Researcher: The target is bacterial small ribosomal subunit protein bS16: MVVIRLSRGGAKDRPFYNVVVTDSRNRRDGRFIERVGFYDPSAKEGAEGVRFKLDRVNHWVGVGAQVSDTVARLLKGYKPAAA

The starting nanobody, numbered sequentially along its chain, is: QVQLVESGGGSVQAGGSLRLSCAASGNTDRVYGMGWFRQGPGKEREGVASILTVLNRTYYTDSVKGRFTISQDNAKNTIYLQMNSLKPEDTAMYFCAGGRKLTIRALLVEAMAYWGRGTQVTVSS

A model of the two together, with the target as the first chain:
Amino acid sequence: MVVIRLSRGGAKDRPFYNVVVTDSRNRRDGRFIERVGFYDPSAKEGAEGVRFKLDRVNHWVGVGAQVSDTVARLLKGYKPAAA
Amino acid sequence: QVQLVESGGGSVQAGGSLRLSCAASGNTDRVYGMGWFRQGPGKEREGVASILTVLNRTYYTDSVKGRFTISQDNAKNTIYLQMNSLKPEDTAMYFCAGGRKLTIRALLVEAMAYWGRGTQVTVSS
Repeated sequence: MVVIRLSRGGAKDRPFYNVVVTDSRNRRDGRFIERVGFYDPSAKEGAEGVRFKLDRVNHWVGVGAQVSDTVARLLKGYKPAAA
Repeated sequence: QVQLVESGGGSVQAGGSLRLSCAASGNTDRVYGMGWFRQGPGKEREGVASILTVLNRTYYTDSVKGRFTISQDNAKNTIYLQMNSLKPEDTAMYFCAGGRKLTIRALLVEAMAYWGRGTQVTVSS
């Protein structure tokens, strides 16, 4: 089963999350297939705290990837920058 | 707790049109997709059209493609079903449903967590 979920990056005292596509058919954890965005809970007001590669997210959803509740909530609030 | 309220059902002659509406209220923060299902006399409930509202992706069962259009108004937590070129075979109770998962299986009854009470659509020949 392929899932899109948060993976903690950054470290130390500043949490940072990658939005990753992970294949869970054989082993649950470890490697991921693709990074399709990020979530930075420490981003300053006005700075980019969430970004999605929406074309990649749509691709993976279109081929059956499940989306974690946390990523789905971030997507629901996501407004990409206007051109 | 999510409430779904359908409206717009009624009777129409074959070839006519109807527009269904479904408004969601309550704790809708985790409703990521909504759709229309129908159940005709003596039949199982089946998916008609659905939309992953978060990604604006639409799905249609084959028998309604080209005739029905699903759309949304995210500000009102509402979806619509424009039904054109209606046929007697479209006669059914139409249910609004909402899903808690972002999934392409959006036409499956099993993918839905919340259901409306339904609105009757009757198409006479």

Modeller: All structures here are computer-generated, and binding effects are predicted from them rather than measured.

Researcher: What happens when the nanobody takes V54->M and R57->N in CDR2, with T103->N in CDR3?

Modeller: Predicted affinity decreases, so the start remains the running best. Originally, binder V54 rests against target L75 and K76, R57 hydrogen-bonds to target N58, and T103 grazes target Q66. The candidate has no reliable binding pose. A longer methionine may fit poorly, or a shorter asparagine may fall short, but their effects cannot be separated.

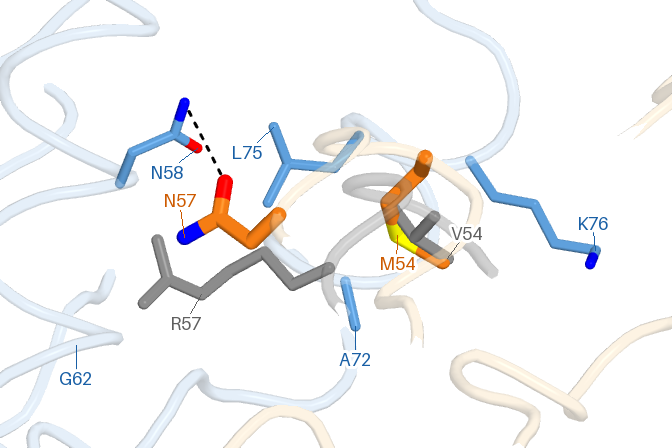
V54->M and R57->N near target N58, L75 and K76, with old side chains gray, new ones orange and target residues blue. Dashes in these pictures mark polar contacts in a single prediction; the text goes by what most predictions agree on, which may be fewer bonds.

Researcher: What about Y32->F in CDR1, together with R57->S?

Modeller: This candidate is predicted to bind more weakly. Phenylalanine still lies against target A72, R73 and K76, but lacks the hydroxyl that bonds to target D69. Serine keeps a hydrogen bond to target N58. The missing hydroxyl could explain the loss, though removing the long, charged arginine could too.

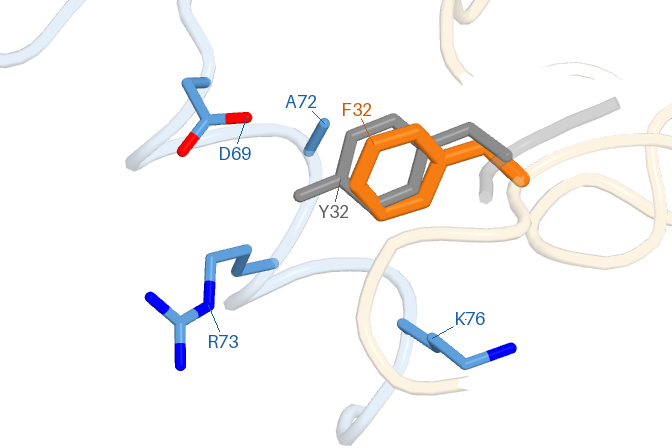
Y32->F beside target D69, A72, R73 and K76.

Researcher: And R30->Y with Y32->R, both in CDR1?

Modeller: That is a large predicted loss, and the binder cannot be placed with confidence. The mutations remove R30's salt bridge to target D69 and the Y32 ring that covers the same helix. The loop still has an arginine and a tyrosine, which suggests that their exact positions matter.

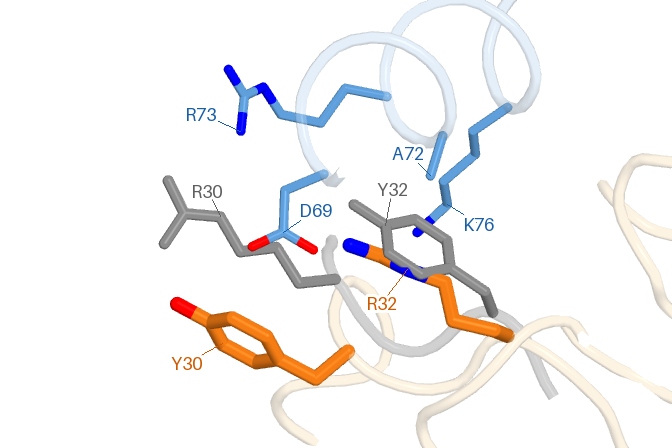
Y32->R and R30->Y with target D69, A72, R73 and K76.

Researcher: How do D29->K in CDR1 and L102->V in CDR3 fare?

Modeller: Predicted affinity increases, and both enter the running best. Leucine at binder position 102 contacts target V67, while the shorter, branched valine nestles against both V61 and V67. Binder position 29 only brushes target K76, whichever charge it carries. A better hydrophobic fit is the likelier explanation, although neither mutation is tested alone.

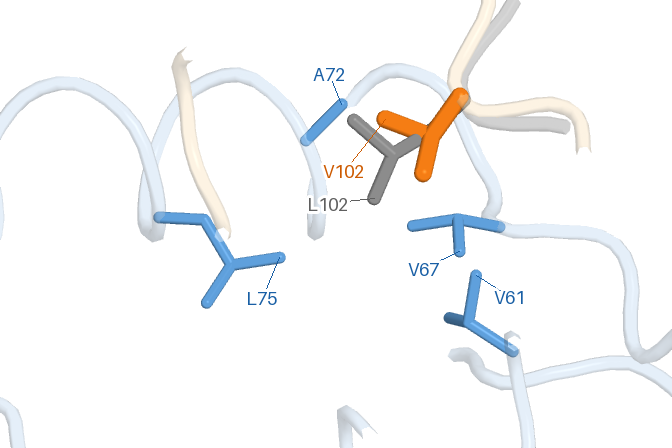
L102->V among target V61, V67, A72 and L75.

Researcher: From there, what do Y32->Q and V102->I do?

Modeller: Predicted affinity decreases sharply, with no dependable pose. Glutamine can form hydrogen bonds, but has no flat ring to lay over target A72, R73 and K76. Isoleucine adds bulk where valine meets target V61 and V67. Either could disturb the fit.

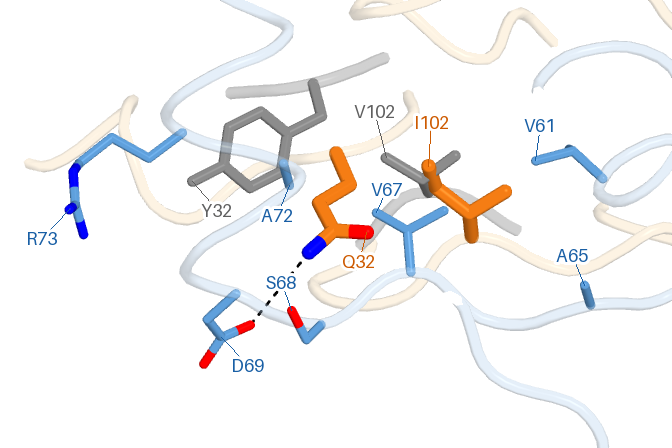
V102->I and Y32->Q near target V61, V67, D69, A72 and R73.

Researcher: What does I104->R in CDR3 do by itself?

Modeller: It gives a predicted gain and joins the running best. Isoleucine leans on target V61 and G62, whereas arginine hydrogen-bonds to the backbone of target G62 and lies along V63 and G64. Here a target helix gives way to a loop. Such helix ends often expose backbone carbonyls, which may suit a long hydrogen-bond donor.

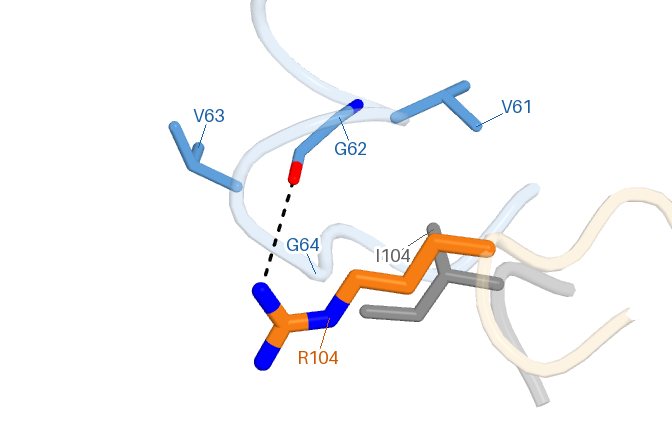
I104->R beside target V61, G62, V63 and G64.

Researcher: How about R30->K, with L55->I and Y59->I in CDR2?

Modeller: The candidate is predicted to bind more tightly, and all three carry forward. Binder K30 gives up the salt bridge to target D69 and rests against target R73, despite their like charges. I55 keeps contact with target N58, V61 and L75, loses target V57, and adds a backbone hydrogen bond to N58. Binder R57 also regains a hydrogen bond to N58, while position 59 has no stable contact before or after. Better bonding around target N58 may outweigh the lost salt bridge, but no single mutation can take the credit.

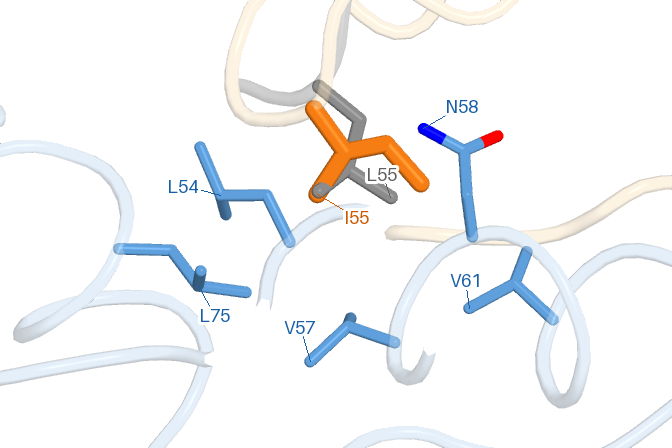
L55->I among target L54, V57, N58, V61 and L75.

Researcher: What is the effect of Y32->K alone?

Modeller: A large predicted loss follows, leaving no trustworthy pose. In the running best, Y32 sits against target A72, R73 and K76, now without its bond to D69. Lysine removes the ring and brings a positive charge toward two basic target residues, and both changes probably hurt.

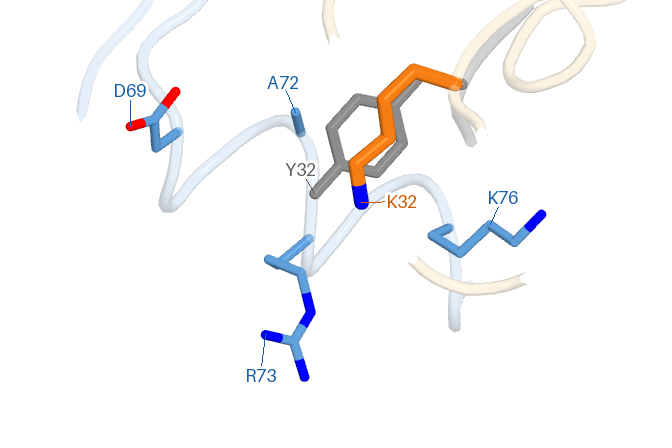
Y32->K laid onto the earlier design's pose, beside target D69, A72, R73 and K76.

Researcher: And V31->I with Y32->A in CDR1?

Modeller: This candidate is predicted to bind far more weakly. Both new residues merely skim target K76. The backbone hydrogen bonds from binder positions 28 and 31 to K76 disappear, although K30 gains one. Losing the ring may let the loop shift, but the larger isoleucine could contribute.

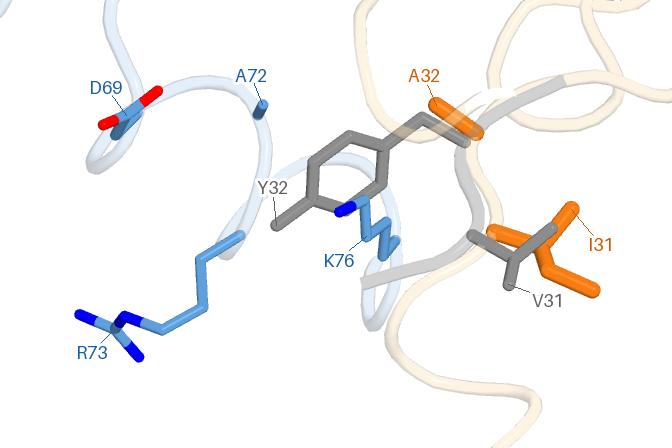
Y32->A and V31->I near target D69, A72, R73 and K76.

Researcher: What comes of T28->L in CDR1, combined with V54->I and R57->A?

Modeller: Predicted affinity decreases steeply, and the binder's placement becomes uncertain. In the running best, T28 makes a backbone hydrogen bond to target K76, V54 fits against target L75 and K76, and R57 bonds to both the backbone and side chain of target N58. Alanine cannot replace those arginine bonds, and isoleucine may crowd the helix, though the cause is not isolated.

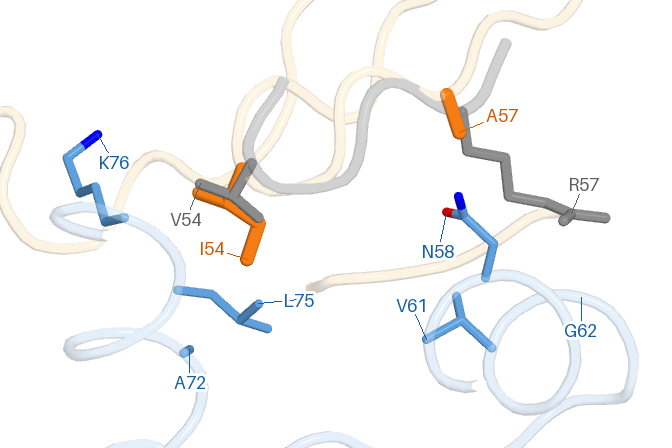
V54->I and R57->A near target N58, V61, L75 and K76.

Researcher: How does Y32->E with T103->A compare?

Modeller: It produces a large predicted loss, with no convincing pose. Binder T103 has only a glancing contact with target V61, so the missing tyrosine is the stronger suspect. Glutamate might seem a good partner for target R73 and K76, but in this candidate opposite charge apparently cannot replace the ring's packing.

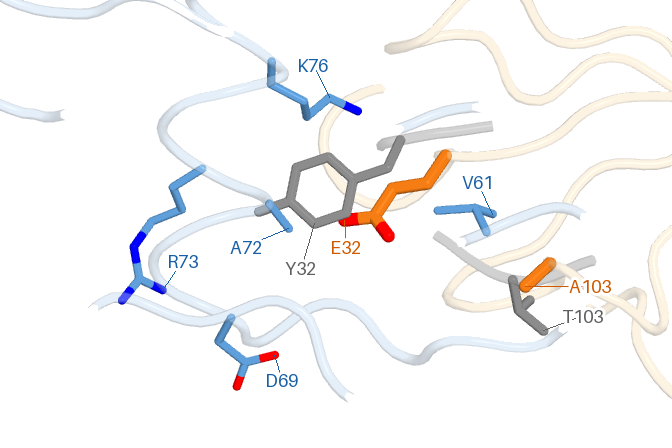
Y32->E and T103->A with target V61, D69, A72, R73 and K76.

Researcher: What about V54->L and R57->K?

Modeller: Binding is predicted to be much weaker, and no clear pose emerges. Both mutations preserve chemical class but alter shape. Leucine reaches farther than valine and may crowd target L75 and K76, while lysine lacks the forked head that probably helps arginine bond to target N58.

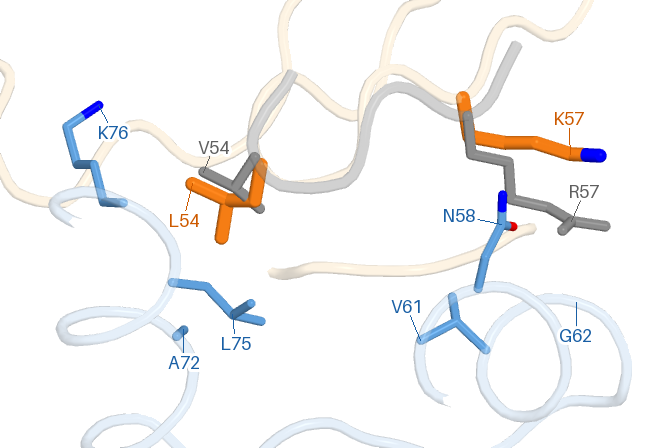
V54->L and R57->K near target N58, V61, L75 and K76.

Researcher: Suppose the mutations are K29->E, K30->Y and R57->Y?

Modeller: Predicted affinity is about unchanged, so the running best stays. Binder position 29 remains at the fringe of target R73 and K76. Y30 keeps the contact with R73 without the like charge, and Y57 trades hydrogen bonds for packing against target N58 and G62. These positions may be tolerant, or gains and losses may cancel.

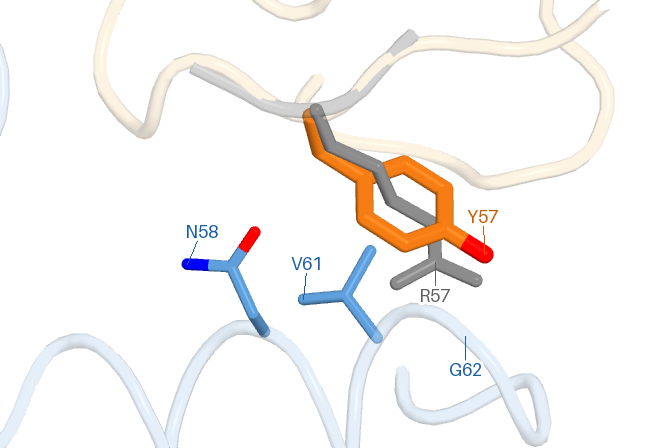
R57->Y beside target N58, V61 and G62.

Researcher: What does Y32->A do on its own?

Modeller: The predicted loss is large. Where tyrosine spans target A72, R73 and K76, alanine makes no lasting contact. With no added charge or accompanying mutation, this is the clearest sign that the tyrosine's packing itself matters.

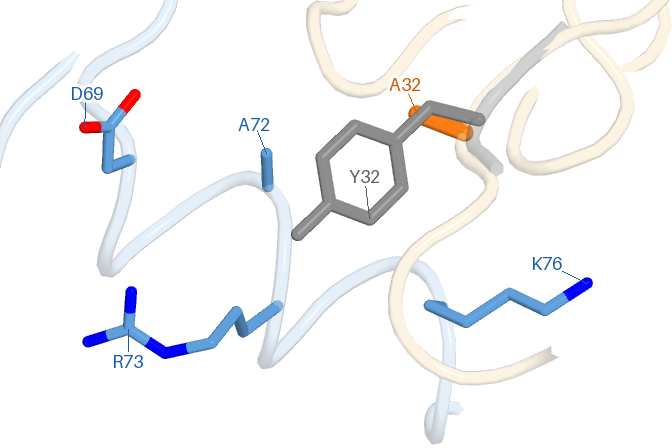
Y32->A with target D69, A72, R73 and K76.

Researcher: And R104->E?

Modeller: Predicted affinity holds roughly level, and R104 stays in the running best. Glutamate rests against target G62, without arginine's backbone hydrogen bond or its contacts with target V63 and G64. The contacts do not explain why this costs so little, and it casts doubt on that bond as the source of the earlier gain. Perhaps this spot simply suits a polar side chain better than isoleucine.

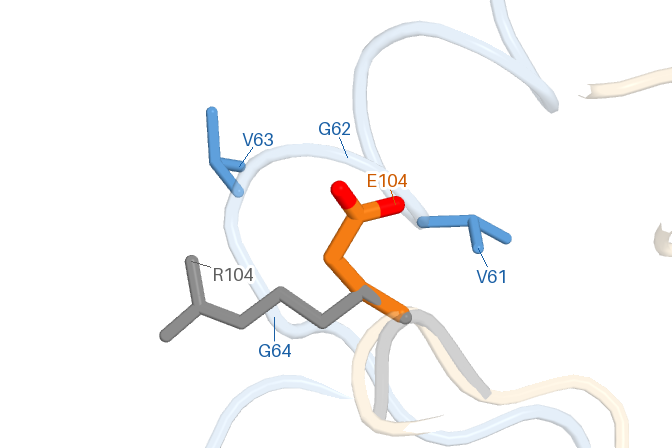
R104->E beside target V61, G62, V63 and G64.

Researcher: How does V54->F fare?

Modeller: Predicted affinity decreases greatly. Phenylalanine touches target L75 and K76 just as valine does, so the contacts alone give no reason. The ring may be too bulky, which would fit the losses in candidates carrying methionine, isoleucine or leucine here, although those include other mutations.

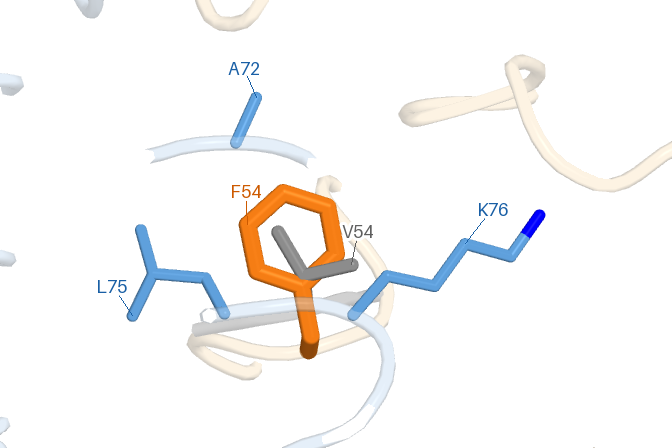
V54->F next to target A72, L75 and K76.

Researcher: What happens with Y32->K and T103->Y together?

Modeller: The candidate is predicted to bind far more weakly and has no well-defined pose. Lysine again removes the ring from target A72, R73 and K76, which is enough for a large loss by itself. Replacing binder T103, at the edge of target V61, with tyrosine does not rescue it.

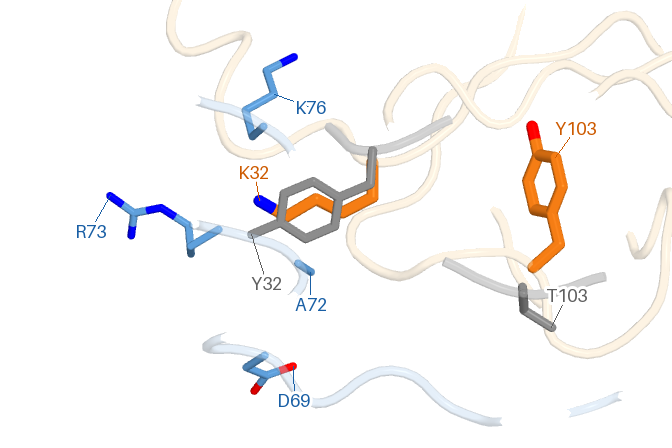
Y32->K and T103->Y laid onto the earlier design's pose, with target D69, A72, R73 and K76.

Researcher: Which design is best overall?

Modeller: It carries D29->K, R30->K, L55->I, Y59->I, L102->V and I104->R. It is predicted to bind far more tightly than the start, with a confidently modelled interface. Its sequence is: QVQLVESGGGSVQAGGSLRLSCAASGNTKKVYGMGWFRQGPGKEREGVASILTVINRTIYTDSVKGRFTISQDNAKNTIYLQMNSLKPEDTAMYFCAGGRKVTRRALLVEAMAYWGRGTQVTVSS

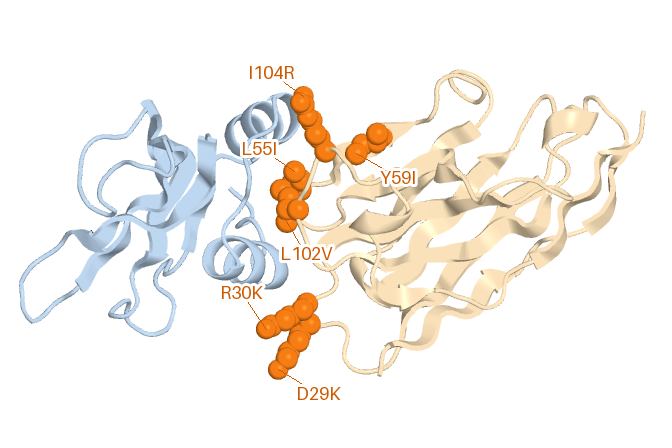
The whole final complex, with the target pale blue, the binder pale orange and side chains that differ from the start as orange spheres.

Researcher: What does this target want from a binder?

Modeller: The predictions favor tyrosine at binder position 32, lying across target A72, R73 and K76, and a compact valine at 54 against target L75 and K76. Binder T28 and V31 add backbone hydrogen bonds to that same K76.

On the other helix, they favor binder I55 and R57 around target N58, and V102 against target V61 and the nearby loop residue V67, though this evidence comes from combined mutations. Tyrosine at binder position 57 is tolerated in one combination. At binder position 104, near target G62, arginine improves on isoleucine and glutamate does about as well, so polarity seems more useful than a particular charge. Binder positions 29 and 30 appear flexible, and a salt bridge to target D69 is not required.

The predictions argue against enlarging binder V54 and, most consistently, against replacing the ring of Y32 with a small, polar or charged side chain.